Side-chain changes in a nanobody against a Floricoccus rhodanese domain-containing protein

The target was a rhodanese domain-containing protein from Floricoccus, with the sequence: MIEQISTTDLENLINKDKDDSLIIVDVREPYEYEEGHIADSVNIPLNQLPLALESFEEDQNYYIICHLGQRSMHACNYLAANDIKTTNVIGGMEAWTGDIEIGNEY

The starting nanobody, numbered sequentially along its chain, was: QVQLQESGGGLVQAGGSLRLSCAASGSTSGIKRMGWYRQAPGKLRELVAAIHKGVLKIYADSVKGRFTISRDNAKNTVYLQMNSLKAEDTAVYYCNAYSRVDGIATDYWGQGTQVTVSS

Predicted starting complex, target first:
Amino acid sequence: MIEQISTTDLENLINKDKDDSLIIVDVREPYEYEEGHIADSVNIPLNQLPLALESFEEDQNYYIICHLGQRSMHACNYLAANDIKTTNVIGGMEAWTGDIEIGNEY
Amino acid sequence: QVQLQESGGGLVQAGGSLRLSCAASGSTSGIKRMGWYRQAPGKLRELVAAIHKGVLKIYADSVKGRFTISRDNAKNTVYLQMNSLKAEDTAVYYCNAYSRVDGIATDYWGQGTQVTVSS
């Protein structure tokens, strides 16, 4: 079963995250990410996940977001099949009202 | 302010290994990501590897399977283990720290350390 969280609840978790421990992965395409994304999120496009499995640790929970929540649910199912703990962000960036960064810092 | 001190560069034959270290000091609590970039003469600086919040590891395609980034939690230090080195890996390697404090993002850079791979 894939855990899910709303964008409102995710924003609240970010605001309360004094240890700066939340890991947010944006699985949209780079151009979508560059146009605006959650502050401090990391872009790993959905189609690149099979080649990026070494990026993930099994004992860490990852918040997975896309534009509307569909690509991110596919990403969550794929990662969970590889024993990676994930939480899908319902509503995606379409529903996001928190802080936004533009560009790609990598 | 964050200061970054790199070490571990040098000359090595192709197929060899080097380990780079970068120690962060100063106001380190805002650091979100640390990593390594490299720049060869006449080329743009490129990402080699980064570690986000001490956990999520990102690698350039050209180094996957050969390089490993890691972190020493007790010392604010990141390491880059470089195995199976190739002539194409010759570059100045720069430590980078990305910090965000009160909504202001700042990139900090080390002085760079030369890695030269002879064939």

Every structure and binding outcome described here was predicted by computation, and none was measured.

The first candidate combined p.Val55Arg in CDR2 with p.Arg100Lys and p.Ala105Thr in CDR3. In the starting binder, Val55 rested against target Gln60, Arg100 formed a salt bridge with target Glu101, and Ala105 had no lasting contact. Predicted affinity was essentially unchanged, so the starting sequence remained the working design. Arg55 added contacts with target Ile23, Asp59 and Tyr62, and Lys100 paired with target Asp40 and Glu101. These gains may have been offset elsewhere, since binder Ile58 left target Ile44 and binder Tyr98 lost its hydrogen bond to Glu101.

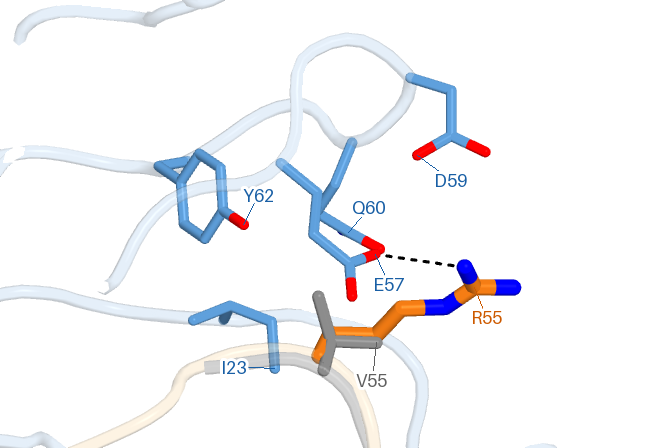
The p.Val55Arg change, with the old side chain in gray, the new one in orange, and target residues including Ile23, Asp59 and Gln60 in blue. Throughout, dashed lines are the polar contacts of just the one model drawn; the description keeps to bonds found in a majority of the models.

The second candidate carried p.Arg33Ser in CDR1 with p.Tyr98Trp and p.Arg100Lys in CDR3. Arg33 had hydrogen-bonded to target Tyr106, while Tyr98 and Arg100 both engaged target Glu101. Predicted affinity decreased, and the candidate was dropped. Lys100 again bridged target Asp40 and Glu101, but Ser33 found no stable partner and Trp98 only grazed Asp40. The lost hydrogen bonds may explain the decrease, although no single change could be blamed.

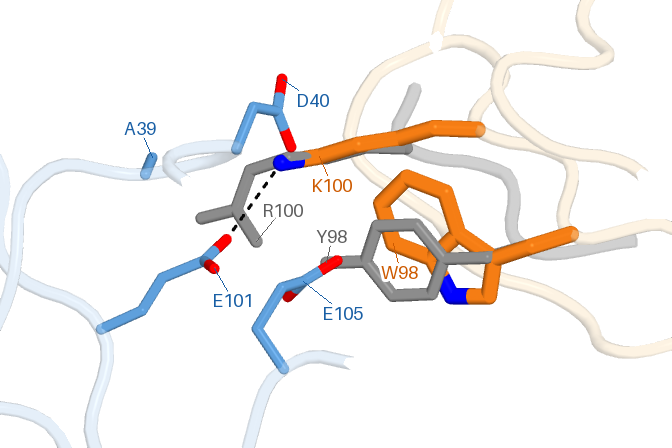
The p.Arg100Lys and p.Tyr98Trp changes near target Asp40, Glu101 and Glu105.

The third candidate joined p.Thr28Asp in CDR1 to p.Arg33Ser and p.Arg100Lys. Thr28 had no regular contact, whereas Arg33 and Arg100 touched target Tyr106 and Glu101, respectively. This combination increased predicted affinity and became the working design. Ser33 now packed against and hydrogen-bonded to target Tyr106, and Lys100 made the same two salt bridges as before. Asp28 did not engage the target, so any contribution from it was presumably indirect. The contacts did not clearly explain the gain.

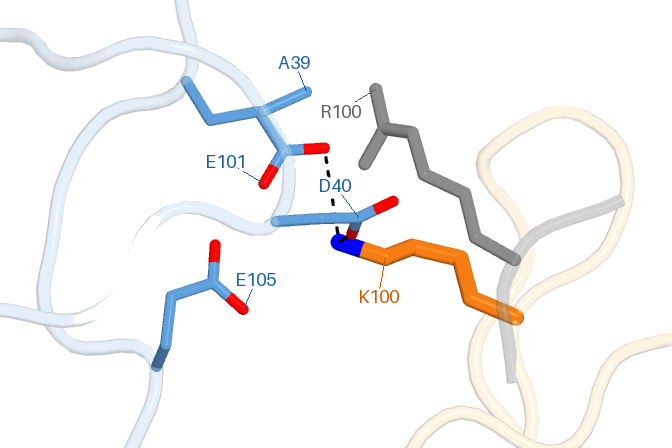
The p.Arg100Lys change near target Asp40, Glu101 and Glu105.

Next, p.Val55Arg and p.Ala105Thr were made in this background, where Val55 touched target Glu57, Gln60 and Tyr62 and Ala105 still lacked a partner. Predicted affinity increased, and both changes were carried forward. Arg55 lay along target Ser21, Ile23 and Gln60, hydrogen-bonding to Gln60 and, through its backbone, to Tyr62. Binder Thr105 made no persistent contact, which suggests that the long, polar arginine mattered more. Both changes had also been in the first candidate, so their value apparently depended on the surrounding sequence.

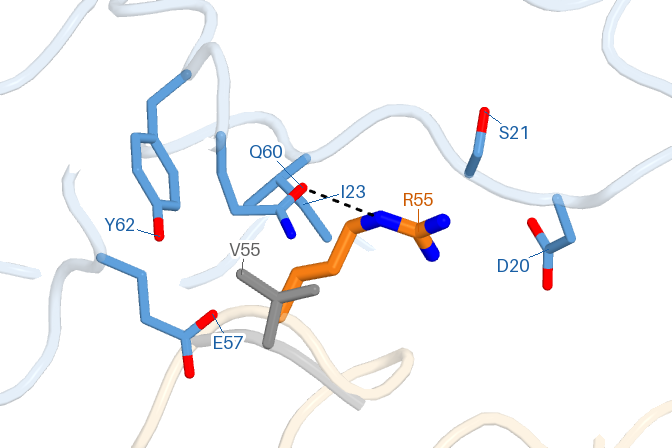
The p.Val55Arg change beside target Ser21, Ile23, Gln60 and Tyr62.

The change p.Lys53Gly affected a CDR2 lysine that formed a salt bridge with target Asp20, touched Ile23 and hydrogen-bonded to the backbone of Leu22. Predicted affinity decreased sharply, and lysine was kept. No reliable bound arrangement emerged for the variant. Glycine has no side chain to supply these interactions, and its flexibility may also have loosened the loop.

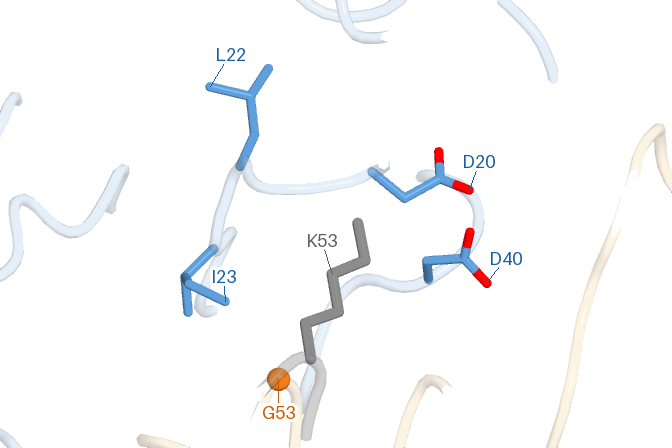
The p.Lys53Gly change beside target Asp20, Leu22 and Ile23.

Another CDR2 candidate paired p.Leu56Ile with p.Tyr59Thr. Leu56 sat in a largely hydrophobic patch formed by target Ile23, Val42, Ser55, Phe56 and Tyr62, and Tyr59 leaned on target Glu54. The result was a decrease in predicted affinity, and neither change was retained. Ile56 missed target Val42, and Thr59 scarcely reached Glu54. Both replacements branch close to the backbone, and either may have fitted the surface less fully than its predecessor.

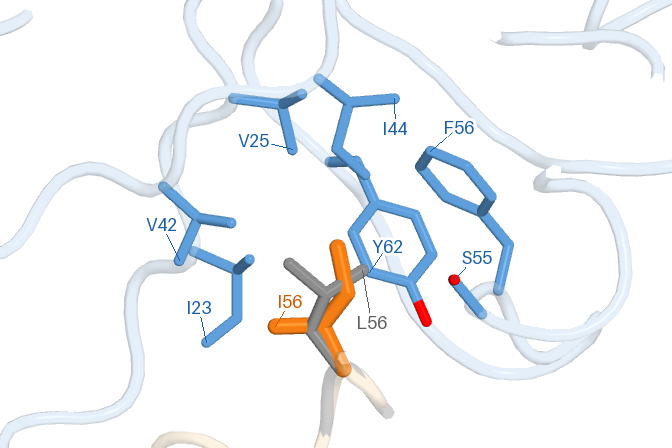
The p.Leu56Ile change among target Ile23, Val42, Phe56 and Tyr62.

The change p.Tyr98Trp was then tested alone. In the working design, Tyr98 hydrogen-bonded to target Glu105 and touched Tyr106. Predicted affinity increased, and Trp98 was adopted. Its broader ring packed against both target residues, while binder Thr105 gained a hydrogen bond to Glu105 and framework Leu47 met Tyr106. Binder Lys57 also paired with target Glu57, although Lys100 lost its bridge to target Asp40. Better packing around the target's C-terminus probably accounted for the gain. The same tryptophan had appeared in the discarded second candidate, which shows how a group of changes can obscure one that is useful in another setting.

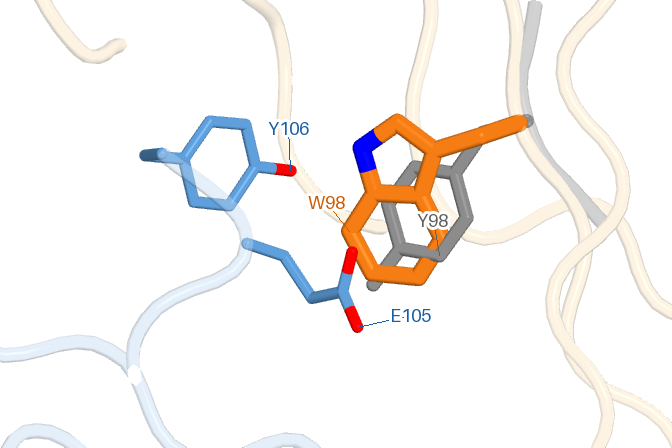
The p.Tyr98Trp change beside target Glu105 and Tyr106.

The next candidate combined p.Leu56Thr and p.Tyr59Arg. Leu56 occupied its hydrophobic patch, now also reaching target Val25, and Tyr59 still lay against target Glu54. A large decrease in predicted affinity ruled the pair out. The complex could not be modelled with confidence. Small, polar threonine plausibly covered the patch poorly, but an effect of Arg59 could not be excluded.

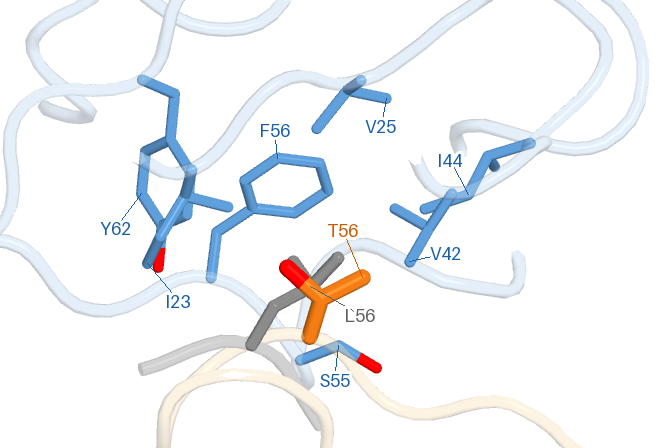
The p.Leu56Thr change among target Ile23, Val25, Val42 and Phe56.

The changes p.Lys32Arg in CDR1 and p.Ile58Val in CDR2 followed. Lys32 formed salt bridges with target Asp20 and Asp40, and Ile58 touched target Val42 and Tyr106. Predicted affinity decreased greatly, and the working design stood. Arg32 preserved both bridges, but Val58, one carbon smaller, no longer reached Val42. Binder Trp98 and Thr105 also lost contact with target Glu105. Poorer packing was a plausible cause, though the two changes were not tested separately.

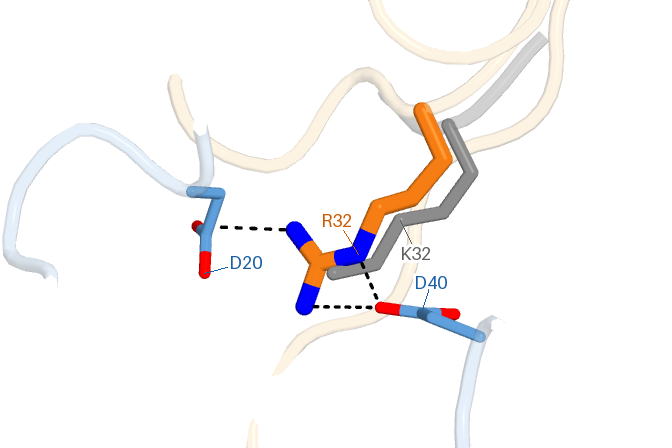
The p.Lys32Arg change beside target Asp20 and Asp40.

The same positions were varied with p.Lys32His and p.Ile58His, replacing the lysine at the two target aspartates and the isoleucine at target Val42 and Tyr106. Again predicted affinity decreased steeply, and both changes were discarded. The binder had no dependable placement. Histidine is shorter than lysine and mostly uncharged, yet more polar than isoleucine, so it may have suited neither site.

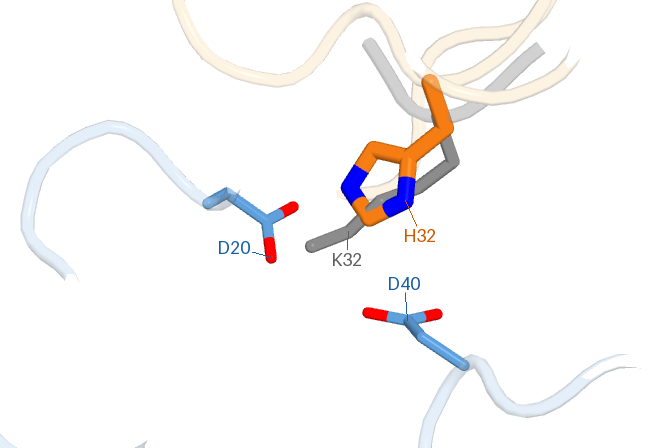
The p.Lys32His change beside target Asp20 and Asp40.

In the candidate carrying p.Arg55Leu and p.Lys100Arg, the outgoing Arg55 had hydrogen-bonded to target Gln60 and the Ser21 backbone, and Lys100 had bridged target Glu101 and Glu105. The pair decreased predicted affinity and was not kept. Leu55 preserved the packing but could make neither side-chain hydrogen bond. Arg100 exchanged the Glu101 salt bridge for one with target Asp40, and binder Thr105 lost its bond to Glu105. Packing alone apparently could not make up for the missing polar contacts.

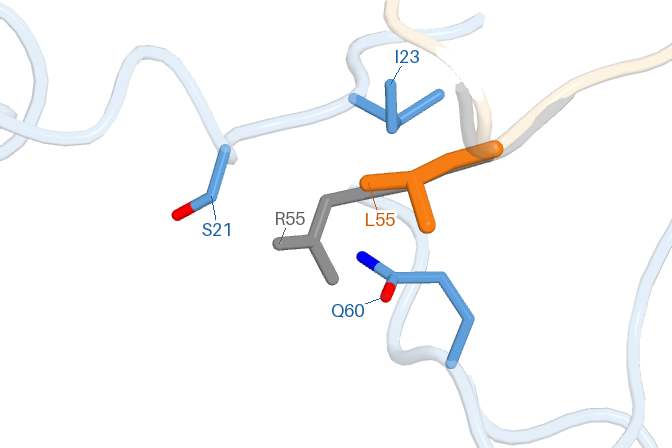
The p.Arg55Leu change beside target Ser21, Ile23 and Gln60.

The single change p.His52Leu replaced a CDR2 histidine that packed against target Val42 and Tyr106 and hydrogen-bonded to Tyr106 and the Asp40 backbone. Predicted affinity showed a large decrease, so histidine stayed. No convincing complex was obtained. Leucine offers comparable bulk but neither a flat ring nor polar groups, suggesting that this site needed more than a hydrophobic filler.

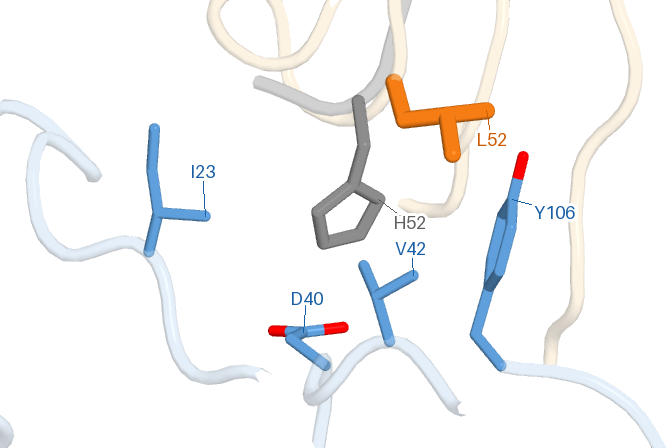
The p.His52Leu change among target Asp40, Val42 and Tyr106.

With p.Trp98His, a smaller ring replaced the one lying against target Glu105 and Tyr106. Predicted affinity decreased, and tryptophan was retained. His98 made no sustained contact, and binder Leu47 also parted from Tyr106. Together with the earlier comparison against tyrosine, this suggested that position 98 benefited from a broad aromatic surface.

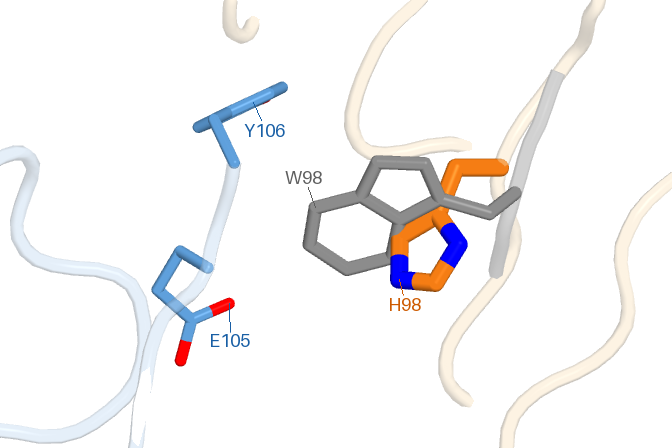
The p.Trp98His change beside target Glu105 and Tyr106.

Three CDR2 changes, p.Ala50Arg, p.His52Phe and p.Tyr59Phe, were then combined. Ala50 touched target Tyr106, His52 linked Tyr106 with the target's Asp40 backbone, and Tyr59 met target Glu54. Predicted affinity decreased markedly, and none was adopted. Arg50 and Phe59 kept their predecessors' partners. Phe52 packed against target Ile23, Asp40 and Val42 but made neither hydrogen bond, and binder Ser33 and Leu47 lost Tyr106. The missing histidine bonds, crowding by Arg50, or both may have unsettled that tyrosine.

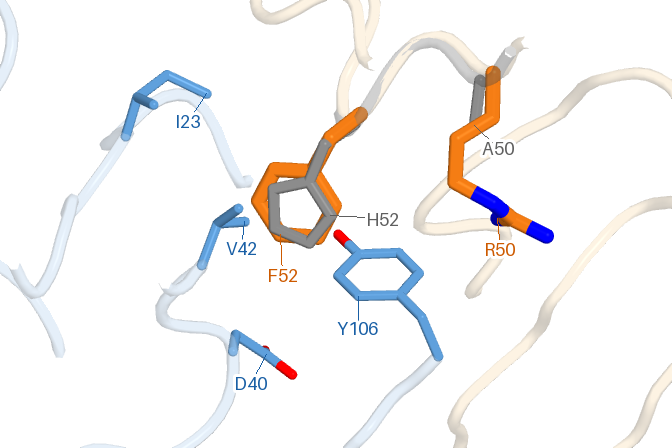
The p.His52Phe and p.Ala50Arg changes near target Ile23, Asp40, Val42 and Tyr106.

The change p.Ile58Asp altered only the side chain that spanned target Val42 and Tyr106. It produced a large decrease in predicted affinity and was rejected. The binding geometry was left uncertain. Removing water from a carboxylate is costly beside nonpolar groups, which probably made aspartate a poor match here.

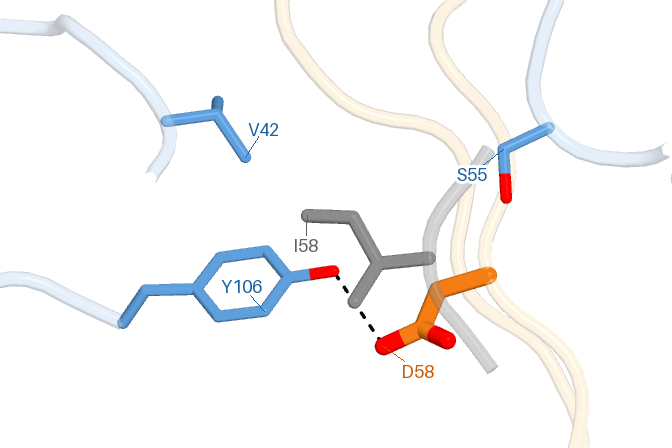
The p.Ile58Asp change near target Val42, Ser55 and Tyr106.

The neighboring change p.Lys57Arg replaced a lysine whose backbone hydrogen-bonded to target Ser55 and whose side chain paired with target Glu57. Predicted affinity stayed about level, and the working design was left as it was. Arg57 kept those interactions and added a hydrogen bond to the backbone of target Glu54, while binder Thr105 lost its bond to target Glu105. Either positive residue seemed adequate, perhaps because much of this contact ran through the backbone.

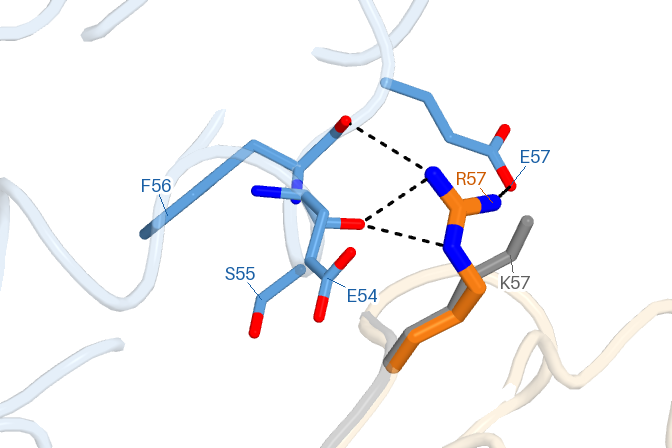
The p.Lys57Arg change beside target Glu54, Ser55 and Glu57.

The best design overall therefore carried p.Thr28Asp, p.Arg33Ser, p.Val55Arg, p.Tyr98Trp, p.Arg100Lys and p.Ala105Thr. Its predicted affinity was greatly increased over the start, and its interface was modelled with confidence. Its sequence was: QVQLQESGGGLVQAGGSLRLSCAASGSDSGIKSMGWYRQAPGKLRELVAAIHKGRLKIYADSVKGRFTISRDNAKNTVYLQMNSLKAEDTAVYYCNAWSKVDGITTDYWGQGTQVTVSS

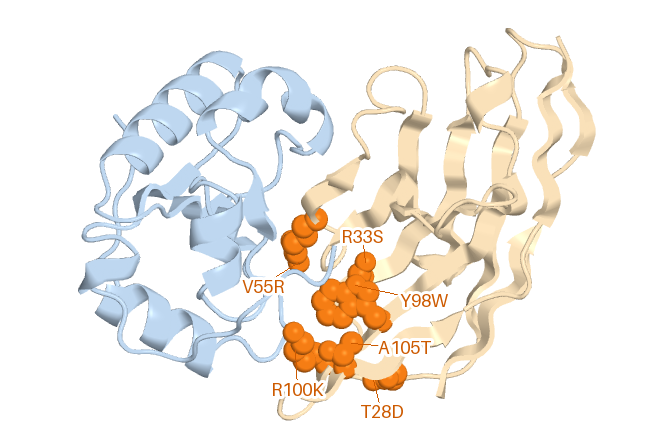
The whole final complex, with the target in pale blue, the binder in pale orange and the side chains that differ from the start as orange spheres.

For this target, the predictions favored an interface carried mainly by CDR2. At its center, binder Leu56 and Ile58 covered the hydrophobic surface around target Ile23, Val42 and Phe56, while His52 supplied both a ring and hydrogen bonds. Positive side chains met the surrounding acids: Lys32 at target Asp20 and Asp40, Lys53 at target Asp20, lysine or arginine at position 57 for target Glu57, and Lys100 at target Glu101 and Glu105. In the final background, the models also preferred a hydrogen-bonding arginine at binder position 55 and tryptophan at 98, with small Ser33 and Ala50 beside target Tyr106.

The predictions argued against removing the Lys53 side chain, making position 52 nonpolar, placing an acid at 58 or shrinking the ring at 98. Combinations that altered binder positions 32 and 58, or 56 and 59, also decreased predicted affinity, even when they involved closely related residues, so side-chain shape appeared to matter alongside charge and hydrophobicity.